# Editing an Antibody Against an HxlR Family Regulator

Our target was an HxlR family transcriptional regulator from Actinomycetes. Its binding site centered on a proline-containing loop and neighboring helices, where exposed leucines lay among charged side chains, and extended onto a pair of strands.

The target sequence: MSTSRSYGDPSGIARSLDVVGERWGLLVVRDLLPGPKQFSDLLAGLPGISPNVLSKRLRELVEGGVVDYQDLGAPDRVRVYELTEWGRDLEPVLRHLEQWGQRAPLPPAGPPSR

We began with this antibody Fv: VH: EVQLLESGGGLVQPGGSLRLSCAASGFTFSKYIMTWVRQAPGKGLEWVSSIWRKGSSTYYADSVKGRFTISRDNSKNTLYLQMNSLRAEDTAVYYCAKIALGSSSGHGLDLWGRGTLVTVSS VL: DIQMTQSPSSLSASVGDRVTITCRASQSVYDFLNWYQQKPGKAPKLLIYAASKLQSGVPSRFSGSGSGTDFTLTISSLQPEDFATYYCQQYYTYPRTFGQGTKLEIK

Every structure and binding effect here was computed, and none was tested at the bench. I'll label antibody residues heavy or light, numbered sequentially along each chain.

## Trial 1: Light Y92→W

Let's start in CDR-L3, where light Y92 rested against target R30 and L33. The edit, Y92→W, was predicted to strengthen binding and became the running best.

Tryptophan kept those contacts, reached target P34 and hydrogen-bonded to the backbone of target R30. Next door, light T93 gained a hydrogen bond to target R95. The larger ring probably covered this partly nonpolar patch more fully.

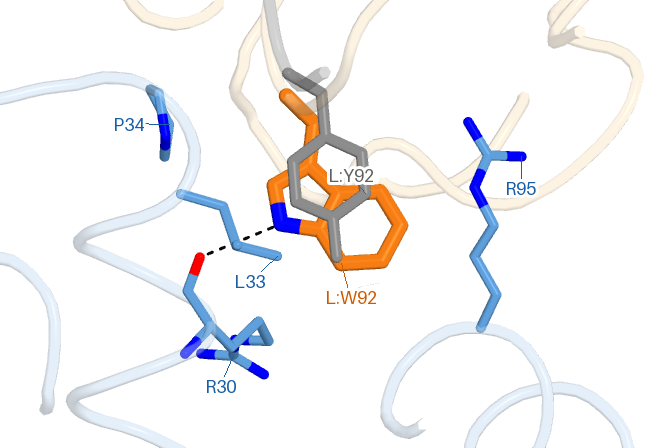
Light Y92→W beside target R30, L33, P34 and R95, with the old side chain gray, the new one orange and target residues blue. In every panel, a dashed line is a polar contact in that particular model; a bond that most other predictions lack is treated as absent in the text.

## Trial 2: Light T93→E

Besides bonding to target R95, light T93 touched target E91. With T93→E, the design ranked far worse, so threonine stayed.

The glutamate could not be placed reliably, leaving no contacts to interpret. Repulsion from target E91 was one plausible cause.

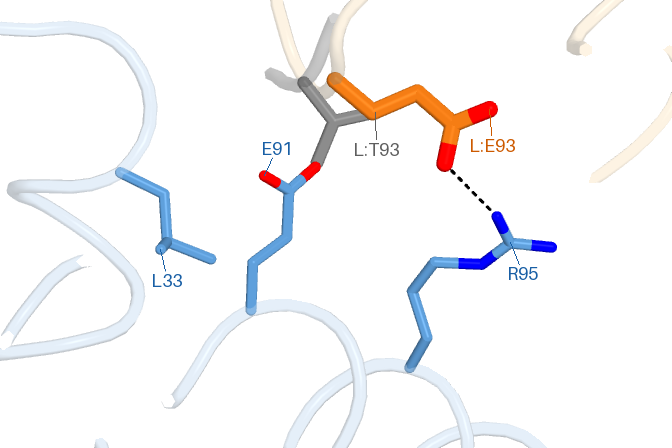
Light T93→E with target L33, E91 and R95.

## Trial 3: Heavy S103→R and H107→G, light D31→M

Heavy S103 hydrogen-bonded through its backbone to target D41. Heavy H107 lay along target P34, G35 and K37 and bonded to the backbone of target P36, while light D31 formed a salt bridge with target R114. Together, S103→R, H107→G and D31→M underperformed in silico and were dropped.

Arginine only grazed target Q38 and D41, glycine held no lasting contact, and methionine merely brushed target G45. Losing the hold on the loop or the salt bridge could have hurt, but we could not separate the effects.

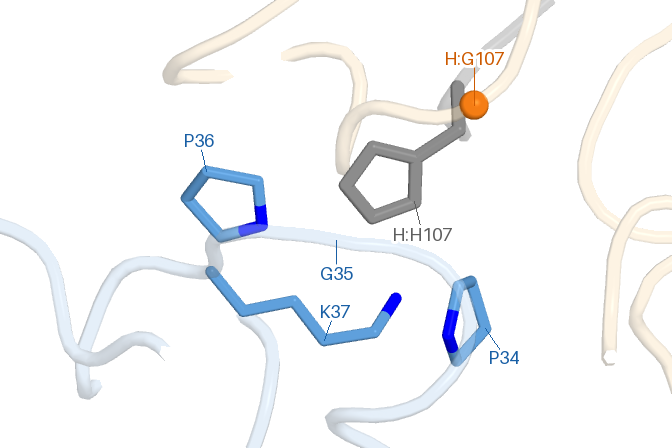
Heavy H107→G at the target loop from P34 to K37.

## Trial 4: Heavy S57→N and S103→A, light T93→S

Heavy S57 hydrogen-bonded to target R88, the heavy S103 backbone to target D41, and light T93 to target R95. Combining S57→N, S103→A and T93→S was predicted to weaken binding greatly, and the running best stood.

Those bonds gave way to glancing contacts: asparagine with target E85, alanine with target Q38 and D41, serine with target E91. The lost bonds probably mattered, as threonine's methyl group may have, though no single edit could be blamed.

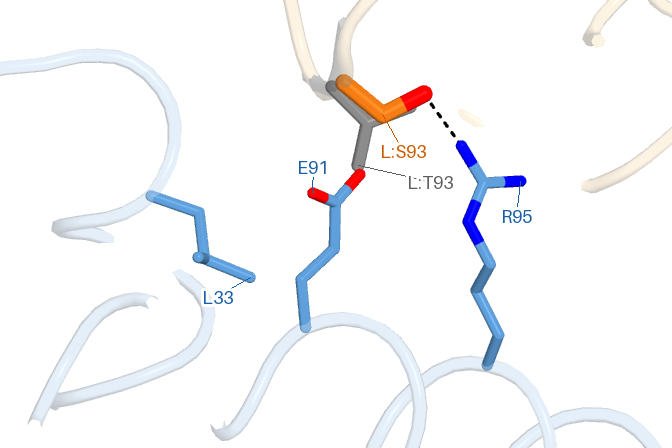
Light T93→S near target L33, E91 and R95.

## Trial 5: Heavy K31→N, light T93→I

Heavy K31, in CDR-H1, leaned on target L72, and light T93 still met target E91 and R95. The pair K31→N and T93→I outperformed the running best in silico, and both were kept.

Asparagine retained target L72 and added a hydrogen bond to target D76. Isoleucine gave up threonine's hydrogen bond but nestled against target L33, E91 and R95. Remember that charged side chains have nonpolar stems, which may have suited isoleucine. Either edit could have supplied the gain.

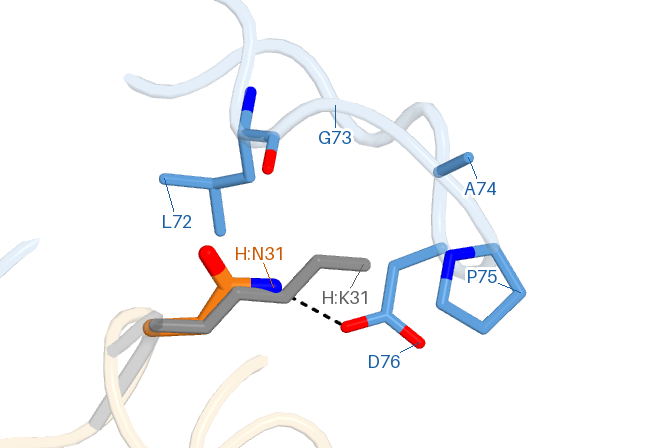
Heavy K31→N beside target residues L72 through D76.

## Trial 6: Light S28→Y

In CDR-L1, light S28 sat against target E98. The S28→Y design ranked better and became the running best.

Tyrosine touched the same glutamate, perhaps over a broader surface. Elsewhere, light R96 gained contacts with target L33 and P34, and heavy S57 bonded to target E85, while light D31 lost packing against target R114. The benefit may thus have been partly indirect.

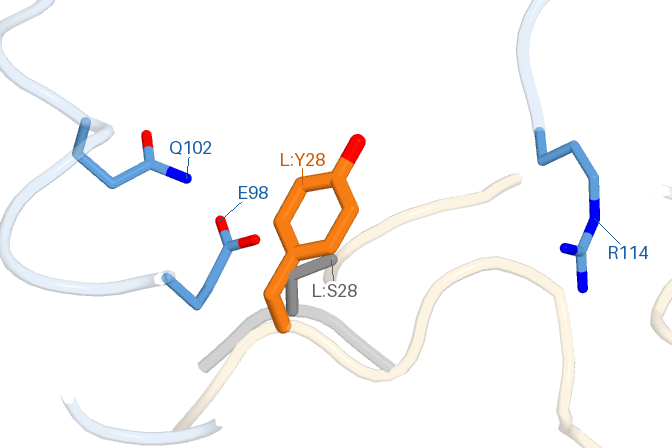
Light S28→Y with target E98, Q102 and R114.

## Trial 7: Heavy S103→G and H107→N, light Y91→I

Heavy S103 now hydrogen-bonded to target Q38 and D41, heavy H107 covered target P34 through K37, and light Y91 touched target P34. The combination of S103→G, H107→N and Y91→I was predicted to strengthen binding and was carried forward.

Glycine preserved the backbone bond to target D41, and isoleucine stayed on target P34. Asparagine kept much of histidine's hold, including the bond to the target P36 backbone, and added a hydrogen bond to target K37. Heavy Y32, heavy I33 and light W92 also gained contacts. A closer fit around the loop seemed likely, with credit belonging to the set.

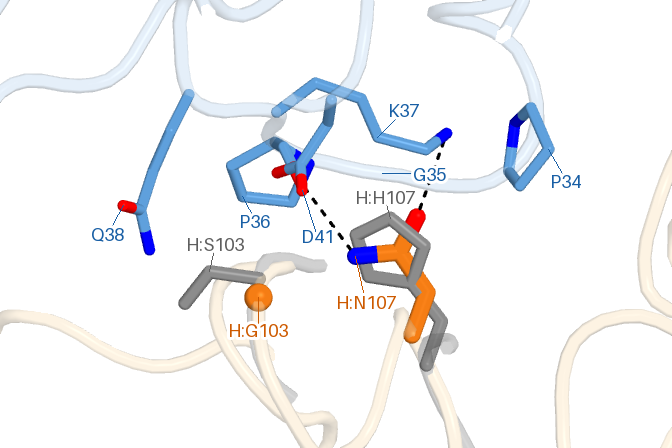
Heavy H107→N and S103→G with target P34 through Q38 and D41.

## Trial 8: Heavy G102→S

In CDR-H3, heavy G102 only skimmed target P36, Q38 and D41. G102→S left the ranking about the same and was not adopted.

Serine met target K37 and hydrogen-bonded to target D41 and the target Q38 backbone, while heavy Y32 lost packing against target D76. That loss, or the cost of stripping water from polar groups, may have offset the new bonds.

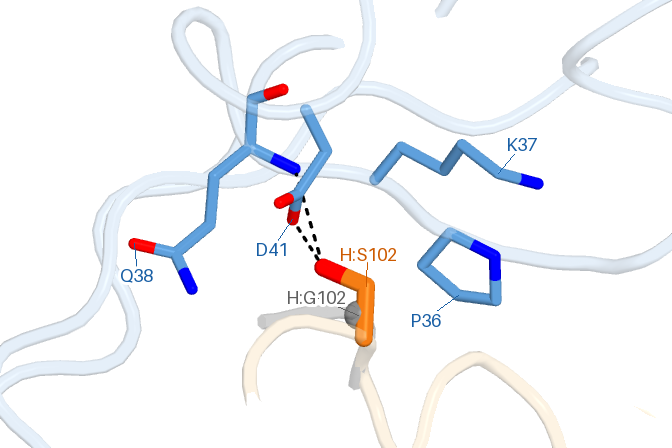
Heavy G102→S among target P36, K37, Q38 and D41.

## Trial 9: Heavy K54→N

Over in CDR-H2, heavy K54 formed a salt bridge with target D68. After K54→N, predicted binding was essentially unchanged, and lysine stayed.

Asparagine found no stable partner, although heavy S56 gained a hydrogen bond to target R88. Perhaps that compensated, or perhaps the bridge contributed little, as is common where water competes.

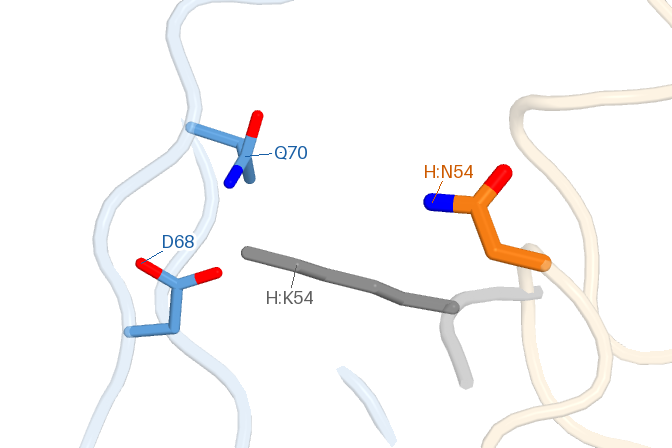
Heavy K54→N with target D68 and Q70.

## Trial 10: Heavy Y59→G

Heavy Y59, also in CDR-H2, lay against target R88 and hydrogen-bonded to it. Y59→G performed about as well in silico as the running best, which remained in place.

Glycine made no persistent contact, while heavy R53 gained a salt bridge to target D68. The tyrosine's contribution was apparently modest or replaceable.

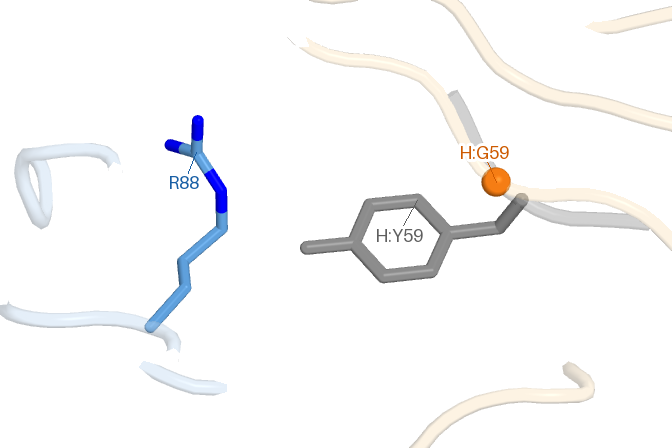
Heavy Y59→G beside target R88.

## Trial 11: Light D31→V

Light D31, in CDR-L1, paired with the target's terminal R114. D31→V ranked about level and was set aside.

Valine did not engage the target, and light Y28 and F32 lost their contacts with target R114 too. Chain ends are often mobile, which might explain why holding this one earned so little.

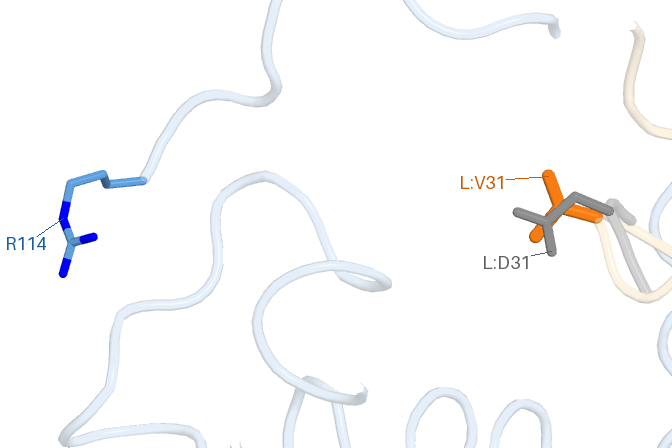
Light D31→V beside target R114.

## Trial 12: Heavy S57→T, light W92→R and Y94→K

Heavy S57 scarcely reached target E85 and R88. Light W92 spanned target R30, L33, P34, L94 and R95, and the light Y94 backbone bonded to target E91. With S57→T, W92→R and Y94→K, the design underperformed in silico, and none was kept.

Threonine hydrogen-bonded to target R88, but arginine only skirted the helical patch, and lysine had no steady partner. Trading tryptophan's broad ring for a positive charge near target arginines was a likely cause, although that edit was not tested alone.

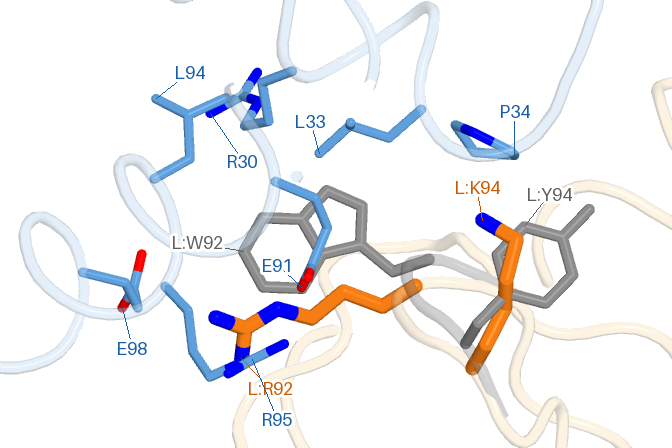
Light W92→R and Y94→K with target R30, L33, P34, E91, L94, R95 and E98.

## Trial 13: Heavy S57→Y

Heavy S57 still hovered at the edge of target E85 and R88. S57→Y made little difference to predicted binding, so serine remained.

Tyrosine settled against both residues and hydrogen-bonded to target D89, while heavy W52 lost touch with target G35. The contacts did not clearly explain the flat result.

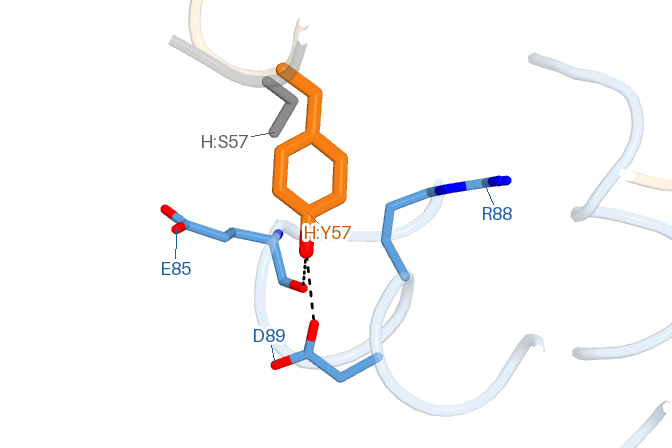
Heavy S57→Y with target E85, R88 and D89.

## Trial 14: Heavy S56→K

Neighboring heavy S56 made only faint contact with target E85. The S56→K design ranked much like the running best and did not replace it.

Lysine rested against that glutamate without forming a salt bridge. Simply bringing opposite charges close was apparently not enough.

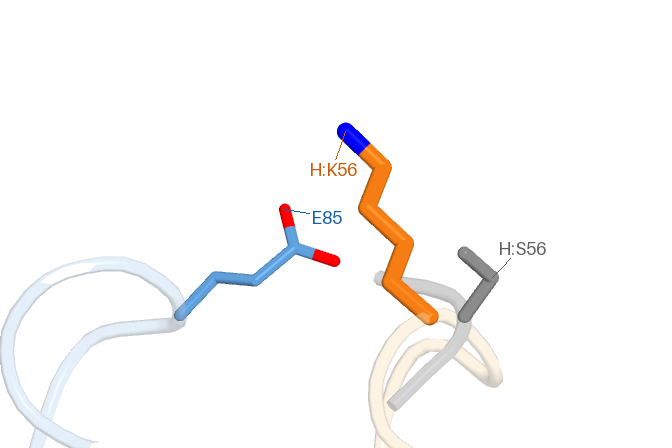
Heavy S56→K beside target E85.

## What the predictions favored

The best design overall came from trial 7 and ranked far better than the start, with a confidently predicted interface. It carried heavy K31→N, S103→G and H107→N, plus light S28→Y, Y91→I, Y92→W and T93→I.

Its sequence: VH: EVQLLESGGGLVQPGGSLRLSCAASGFTFSNYIMTWVRQAPGKGLEWVSSIWRKGSSTYYADSVKGRFTISRDNSKNTLYLQMNSLRAEDTAVYYCAKIALGGSSGNGLDLWGRGTLVTVSS VL: DIQMTQSPSSLSASVGDRVTITCRASQYVYDFLNWYQQKPGKAPKLLIYAASKLQSGVPSRFSGSGSGTDFTLTISSLQPEDFATYYCQQIWIYPRTFGQGTKLEIK

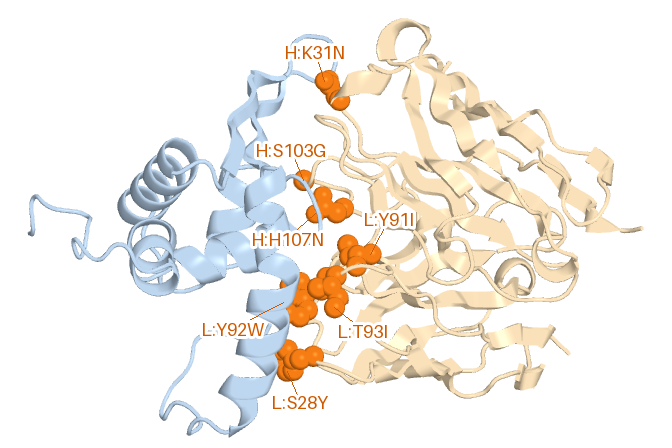
The whole final complex, with the target pale blue, the binder pale orange and side chains that differ from the start as orange spheres.

So what did this target want? The predictions favored large aromatics at light 92, over target R30, L33 and P34, and at light 28, against target E98. Each helped as a single edit. With support only from combined edits, they also favored isoleucines at light 91 and 93, hydrogen-bonding asparagines at heavy 31 and 107, and glycine at heavy 103 with its backbone bonded to target D41. Heavy W52 and R53 and light Y30, F32 and R96 also carried the modeled interface but were never varied.

Adding contacts at heavy 56, 57 or 102 brought little predicted change, as did removing them at heavy 54, heavy 59 or light 31. The predictions argued against glutamate at light 93 and, less directly, against serine there, arginine at light 92 and glycine at heavy 107. Overall, they favored close coverage of the target's P34 loop and the helical surface beside it.